# Fitting a helical minibinder to a Flammeovirga cystatin domain

The surface covered by this binder spanned the edge of a helix, neighbouring strands and several loops of a cystatin domain-containing protein from Flammeovirga. All structures and binding effects here were computed rather than measured, and may be mistaken.

Target sequence: MLFSCDNSNKDTSKNQMEKQVPLVGGWSDSSITPEVKEAVNFIISTMDKPASLKEIISAKSQVVQGMNYEVIFSLEDNSVWTGKVYRDLKGNFTLSKPIEKKVD

Starting binder, 89 residues: SEREIERVFREFIRDLEEVEERYDEEDAEFFRNILRFLRELLELGRFRELDSERFLEDVLEEAESDRQRRDAERVMRRFIRLYRRALAQ

Predicted structure:
């Protein structure tokens, strides 16, 4: 089945990640697993200033040789952020693209 | 069927746990990292999403010792046979 739409039109240019292996894993909604929490904490650790997580609003993940995560979360100052990270089979995280703050 | 795929996945996890137990803490980490990945897939119910041959190749590349590689390969090749059969049904 096709990854919907565009699959990610909202995310723009890179959304067309249909990416190298379209028949093996797609992006799916994820519950807030311990791994999703680790992904969000990693993203926060890359920020220029200290920040405290308020809430993980949503998560999606994609099975690759490891896992890709795309998360939306809010900080205690009520700002909302999106981030995309890769976790390899050794458990190491890498940012897949610069983090983005929702306007507000 | 979905139940058969889940059963194969759970058996694979158990087999890896048994292998992990035979290693010292430092060397067991290799298996622990793989188990965390598989347990997340199990928790999410995403049993059909592995490219099993690619997964095997990547795991064997990450192994740090011949013993790790041999143990992982044995367990994973059994899993791959069962997994492919379950997917075909």
């Amino acid at each position: 089945m096709l990854f919907s739409c565009d699959n990610s039109n909202k995310d723009t240019s890179k959304n067309q990640m249909e990416k190298q292996v379209p028949l093996v894993g797609g992006w799916s909604d994820s519950s807030i697993t311990p791994e999703v929490k680790e992904a969000v904490n990693f993203i926060i650790s890359t920020m220029d200033k200290p920040a405290s997580l308020k809430e993980i609003i949503s998560a999606k993940s994609q099975v690759v040789q490891g896992m890709n995560y795309e998360v939306i979360f809010s900080l205690e100052d009520n700002s909302v952020w999106t981030g995309k990270v890769y976790r390899d089979l050794k458990g190491n995280f890498t940012l897949s693209k610069p983090i983005e703050k929702k306007v507000d | 069927s979905e139940r058969e795929i889940e059963r194969v996945f759970r058996e694979f996890i158990r087999d890896l746990e048994e292998v992990e137990e035979r290693y010292d803490e430092e060397d067991a980490e290799f298996f622990r990292n793989i188990l965390r990945f598989l347990r997340e897939l199990l928790e999410l119910g995403r049993f059909r999403e592995l490219d099993s041959e690619r997964f095997l190749e990547d795991v064997l590349e990450e192994a740090e010792s011949d013993r790790q590689r041999r143990d992982a390969e044995r367990v994973m090749r059994r899993f791959i046979r069962l997994y492919r059969r379950a997917l075909a049904q």

Binder helix 2 lay across the site, with F37 against target V63, G66, M67 and L89, and E40 hydrogen-bonded to target T33 and Y69. From the following loop, binder R46 reached target S61, while helix 3 met target Q65 and K90. Each round mutated the best design so far, called the reference.

## Helix 2 and its neighbours

In round 1, putting L44Y into the binder made predicted affinity fall sharply. Binder L44 had rested against target S30 and T33, and the variant could not be placed reliably. That spot may suit leucine's shape better than a bulky ring.

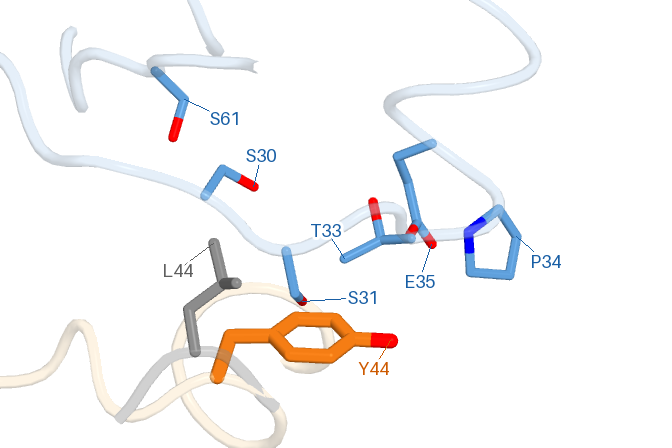
L44Y near target S30, T33 and S61, with the old side chain gray, the new one orange and target residues blue. Here and below, any dashes link polar atoms that lie close in one sampled model; only those that persist from model to model count as bonds in the text.

The L44V+D51S variant of round 2 lost much of its predicted affinity. No dependable binding mode emerged. Valine may be too short to reach target S30 and T33, although the loss of binder D51, a loop residue that grazed target V24, could also have mattered.

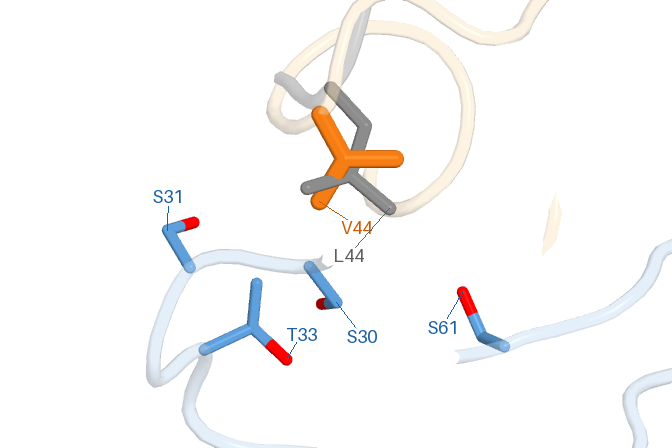
L44V overlaid on the earlier pose, beside target S30 and T33.

With I34L+F37Y in round 3, the binder was predicted to bind more tightly, and this became the reference. Binder position 34 only brushed target L89, before and after. Binder Y37 kept the ring's packing on target G66 and L89, gave up target V63 and M67, and hydrogen-bonded to the backbone of target V64. Binder R46 also gained bonds to the backbone of target S28 and D29. A hydroxyl satisfying an exposed backbone group is a plausible benefit, but neither mutation was tested alone.

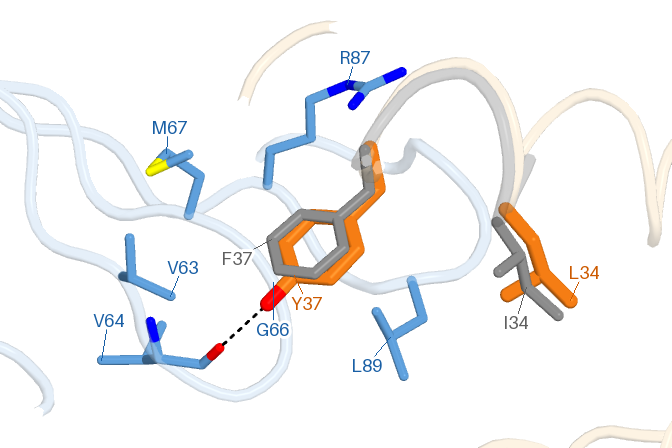
F37Y and I34L with target V63, V64, G66 and L89.

When round 4 introduced E40R+E62R, the computed verdict was severe impairment. Binder E40 had bonded to target T33 and Y69, and E62 on helix 3 had formed a salt bridge with target K90. With both charges reversed, no trustworthy pose remained to show which mattered more.

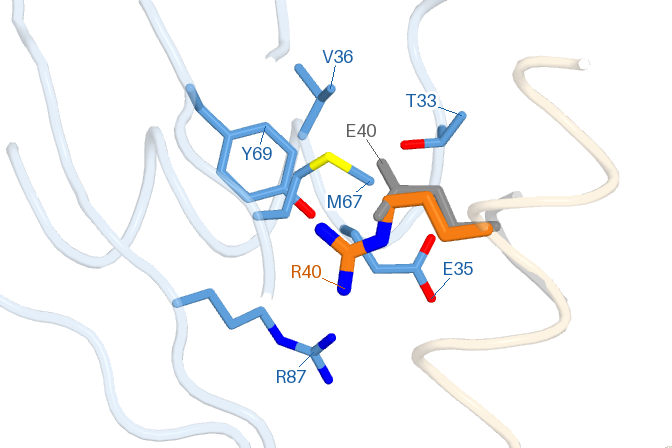
E40R overlaid on the earlier pose, among target T33, E35 and Y69.

Putting R36N+E40L into the binder in round 5 cut predicted affinity steeply. Asparagine lacks the charge behind binder R36's salt bridges to target E35 and E38, and leucine cannot make the hydrogen bonds of binder E40. Losing both polar anchors may explain why the variant found no convincing placement.

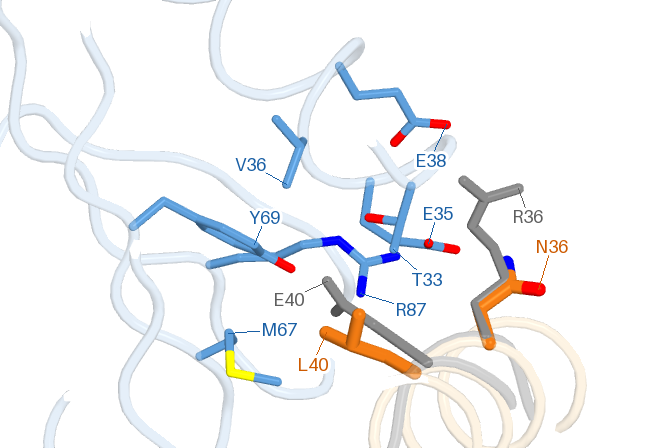
E40L and R36N overlaid on the earlier pose, near target T33, E35, E38 and Y69.

The E43F+E62R variant of round 6 lost predicted affinity. Binder F43 lay on target T33 as the glutamate had, while binder R62 touched target L89 and K90 without the salt bridge. Elsewhere, binder L44 left target S30, and R46 traded its backbone bonds at target S28 and D29 for one at G26. A positive charge beside target K90 may have hurt, but so might the new ring.

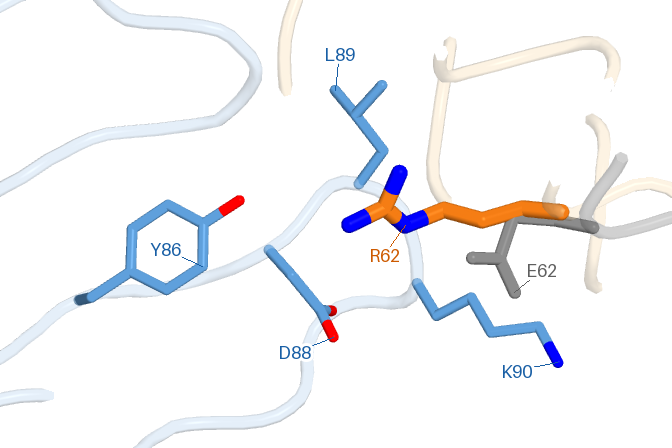
E62R beside target D88, L89 and K90.

Once L41P+E49D was made in round 7, the modelled binder held the target far more loosely. Binder L41 and E49 had both leaned on target V63, and the variant's position was uncertain. Proline probably disrupted helix 2, obscuring any effect of the shorter acid in the loop.

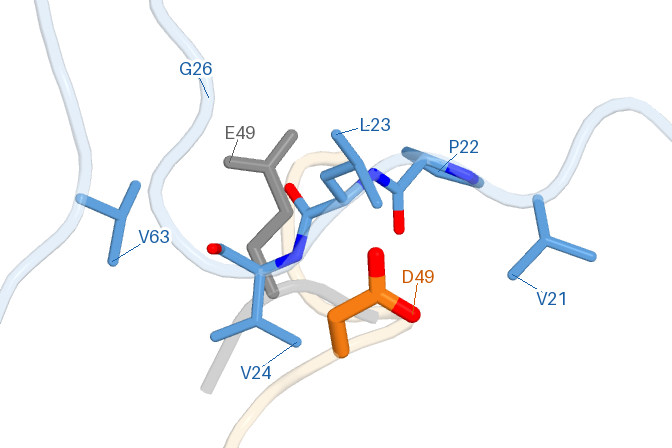
E49D overlaid on the earlier pose, near target V24, G26 and V63.

## Helix 3 and the loop leading into it

For E62I in round 8, the predicted verdict was improvement, and the mutation joined the reference. Isoleucine gave up the salt bridge to target K90 but packed against both that residue and target L89. Binder R36 also lost its bridge to target E38. Nonpolar contact with the leucine and the lysine's carbon chain apparently outweighed the charge pairing. Arginine had reached the same residues in round 6, but brought a positive charge and a second mutation.

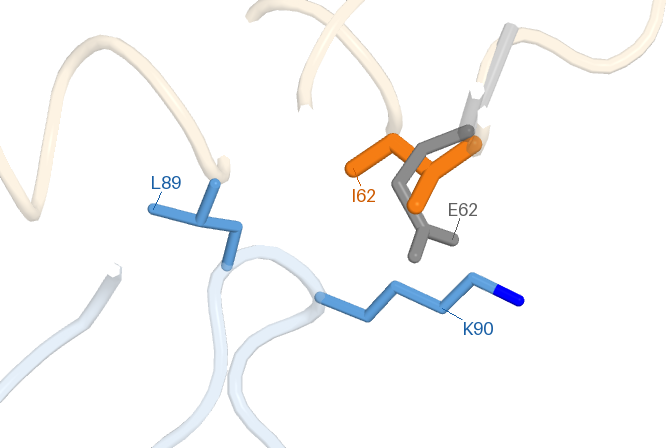
E62I beside target L89 and K90, with the old binder overlaid on the new pose.

Putting R46S+D58Q into the binder in round 9 lowered predicted affinity greatly. Binder R46 had bonded to the backbone of target S28, D29 and S61, and to the S61 side chain. Serine merely grazed target V63, and the binder shifted. Since binder Q58 preserved the contact with target Q65, the lost arginine network was the likelier cause.

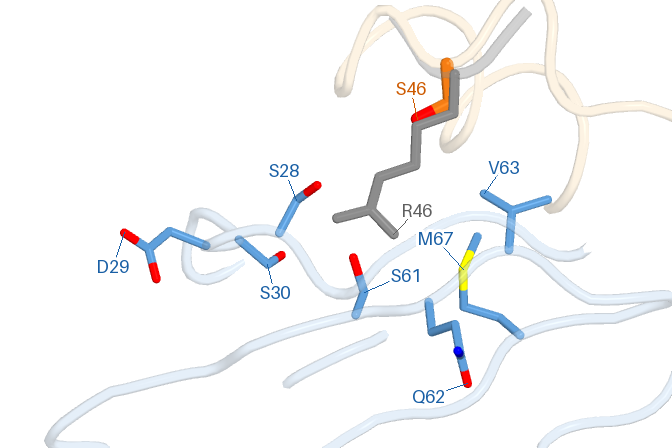
R46S with target S28, D29, S61 and V63.

The E49R+L50M variant of round 10 lost affinity in the prediction. Binder E49 had lain against target V63, whereas arginine only skimmed target V24. Binder position 50 made no lasting target contact in either form, so the lost packing is a reasonable suspect, though methionine might have altered the loop itself.

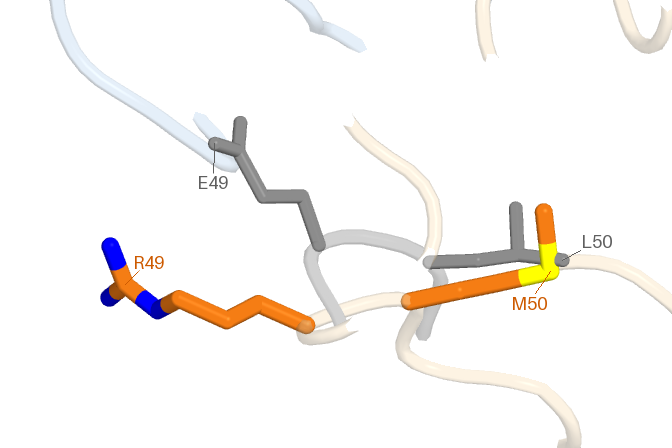
E49R and L50M, with the old binder overlaid on the new pose.

## The polar face of helix 2 and the surrounding helices

With E40A+E49D in round 11, the binder was expected to bind far more loosely. No reliable complex was obtained. Alanine cannot hydrogen-bond to target T33 or Y69 through its side chain, and aspartate may have fallen short of target V63.

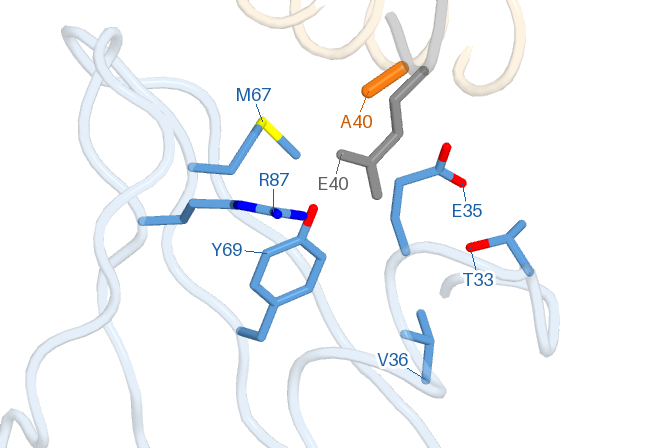
E40A among target T33, M67 and Y69.

When E21R was introduced in round 12, the computed verdict was essentially no change, and the reference kept its glutamate. This helix 1 position had no persistent contact with the target, which probably explains why it tolerated a charge reversal.

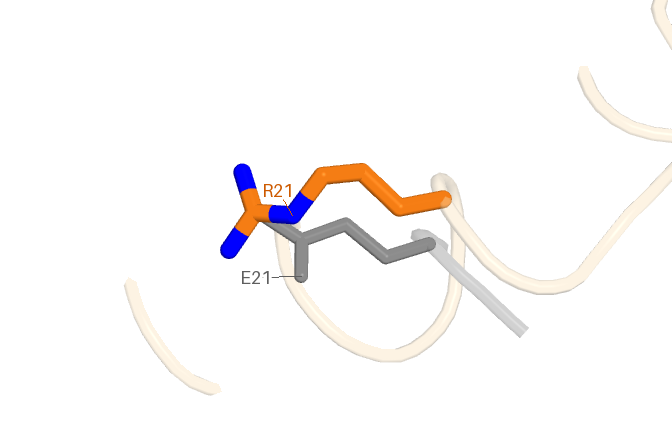
E21R, with no target residue close enough to draw.

Putting L44K+R54L into the binder in round 13 sent predicted affinity far down. Binder K44 replaced leucine's packing with hydrogen bonds to target S30 and S61, while binder L54 kept target Q65 and added P22. However, binder E40 lost its bond to target T33, and R46 its bond to target S28. The new contacts may have come at the expense of more valuable ones.

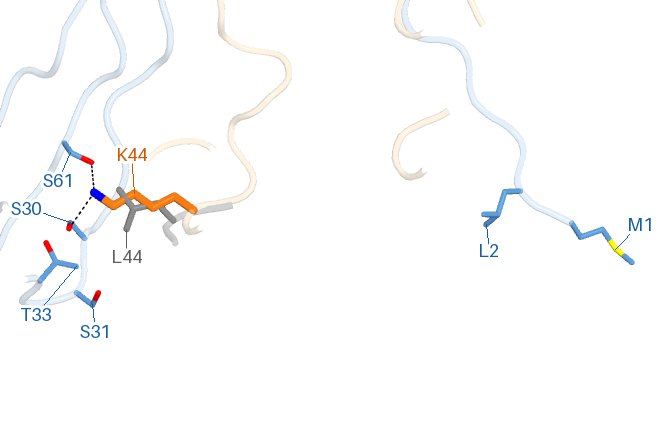
L44K near target S30, T33 and S61.

The E40R+R54Y variant of round 14 suffered a large loss of predicted affinity. As in round 4, a design with arginine at binder position 40 had no credible pose. A long cation probably fits poorly by target T33 and Y69, although replacing binder R54, which had rested on target Q65, may have contributed.

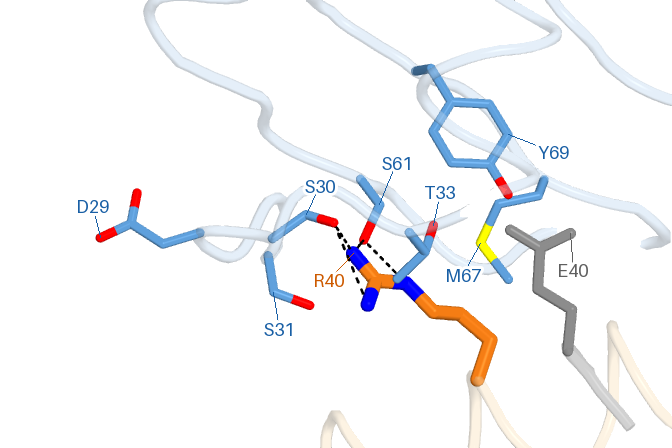
E40R with target T33, M67 and Y69.

Once E40D+E43Q was made in round 15, modelled binding was much looser. Binder Q43 still touched target T33. Binder D40 kept the bond to target Y69, but lost the one to T33 along with the packing on target M67 and Y69. Aspartate has glutamate's charge with one less methylene, which suggests that reach mattered here.

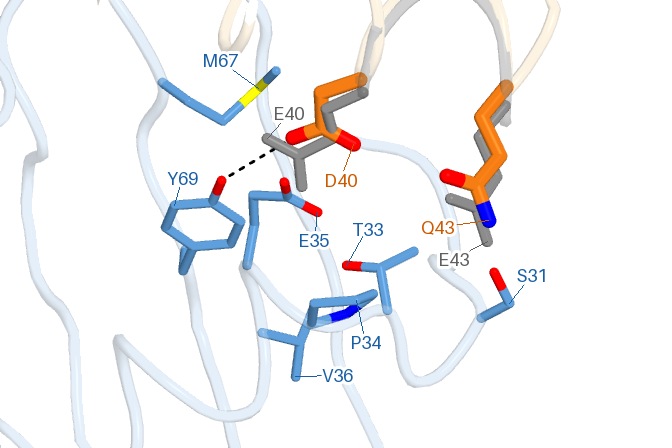
E40D and E43Q near target T33, E35, M67 and Y69.

## Around the target's V63 to M67 turn

For Y37N+L50Y in round 16, the predicted verdict was heavy impairment. The variant could not be positioned with any certainty. Asparagine removed the ring that had covered target G66 and L89 and carried a hydroxyl to target V64, while the bulkier residue at binder position 50 may have strained its loop.

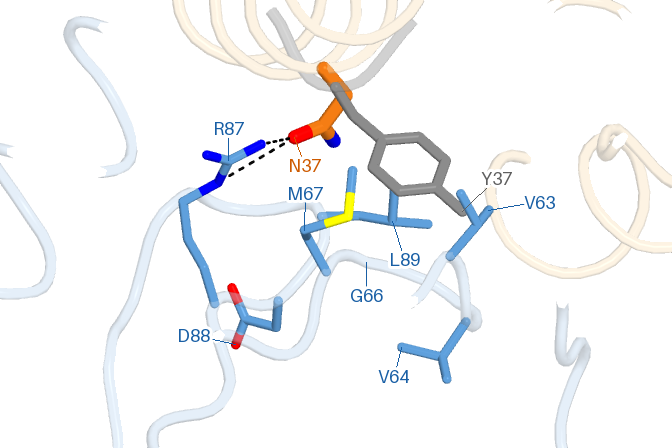
Y37N beside target V64, G66 and L89.

Putting L50K alone into the binder in round 17 caused a steep fall in predicted affinity. Neither side chain held a steady target contact, yet the binder moved, its E40 leaving target M67 and its E49 leaving target V63. Leucine probably supported the loop from within, which would also fit the losses in rounds 10 and 16.

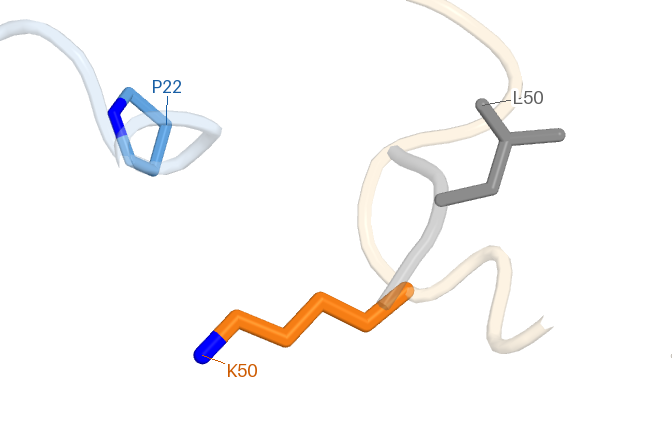
L50K near target P22, with the old binder overlaid on the new pose.

The F55V+F79Y variant of round 18 gained predicted affinity and became the reference. On helix 3, binder F55 had touched target L89, whereas valine met target Q65. Binder position 79, on helix 4, stayed off the interface. Binder R36 gained salt bridges to target E35 and E38, and R46 exchanged its backbone bonds at target S28 and D29 for one at G26. The helices may have settled differently, but the contacts do not reveal which mutation helped.

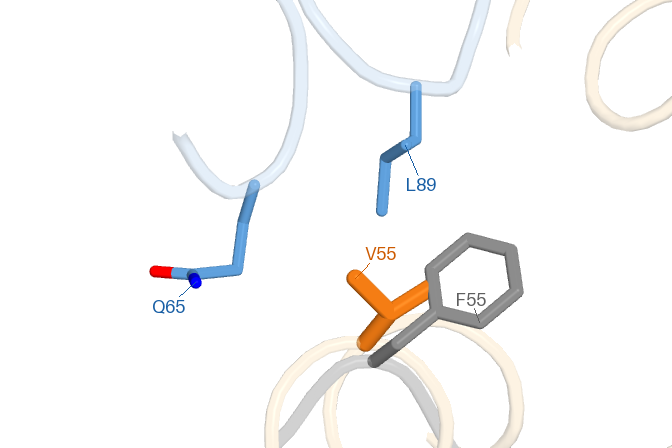
F55V with target Q65 and L89.

## What this surface wants from a binder

The best design carried I34L+F37Y+F55V+E62I+F79Y and was predicted to bind far better than the starting binder, with a confidently modelled interface.

Final sequence: SEREIERVFREFIRDLEEVEERYDEEDAEFFRNLLRYLRELLELGRFRELDSERVLEDVLEIAESDRQRRDAERVMRRYIRLYRRALAQ

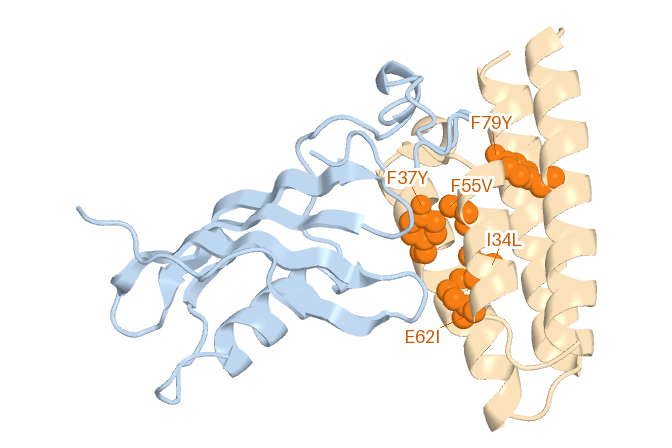
The whole final complex, with the target pale blue, the binder pale orange and side chains that differ from the start as orange spheres.

The predictions favored an interface built on binder helix 2: tyrosine at 37 for the backbone of target V64, glutamate at 40 for target T33 and Y69, arginine at 36 for target E35 and E38, and leucines at 41 and 44 for target V63 and the S30 and T33 patch. Beyond that helix, they favored arginine at binder 46 for target S61, glutamate at 49 against target V63, a supporting leucine at 50, and isoleucine at 62 against target L89 and K90. Valine at binder 55 was favored together with tyrosine at 79. Of these preferences, only those at 44, 50 and 62 had support from single mutations.

The predictions disfavored designs that shortened, neutralized or reversed binder E40, replaced L44 or R46, put proline in helix 2, or placed a positive charge at 50 or 62.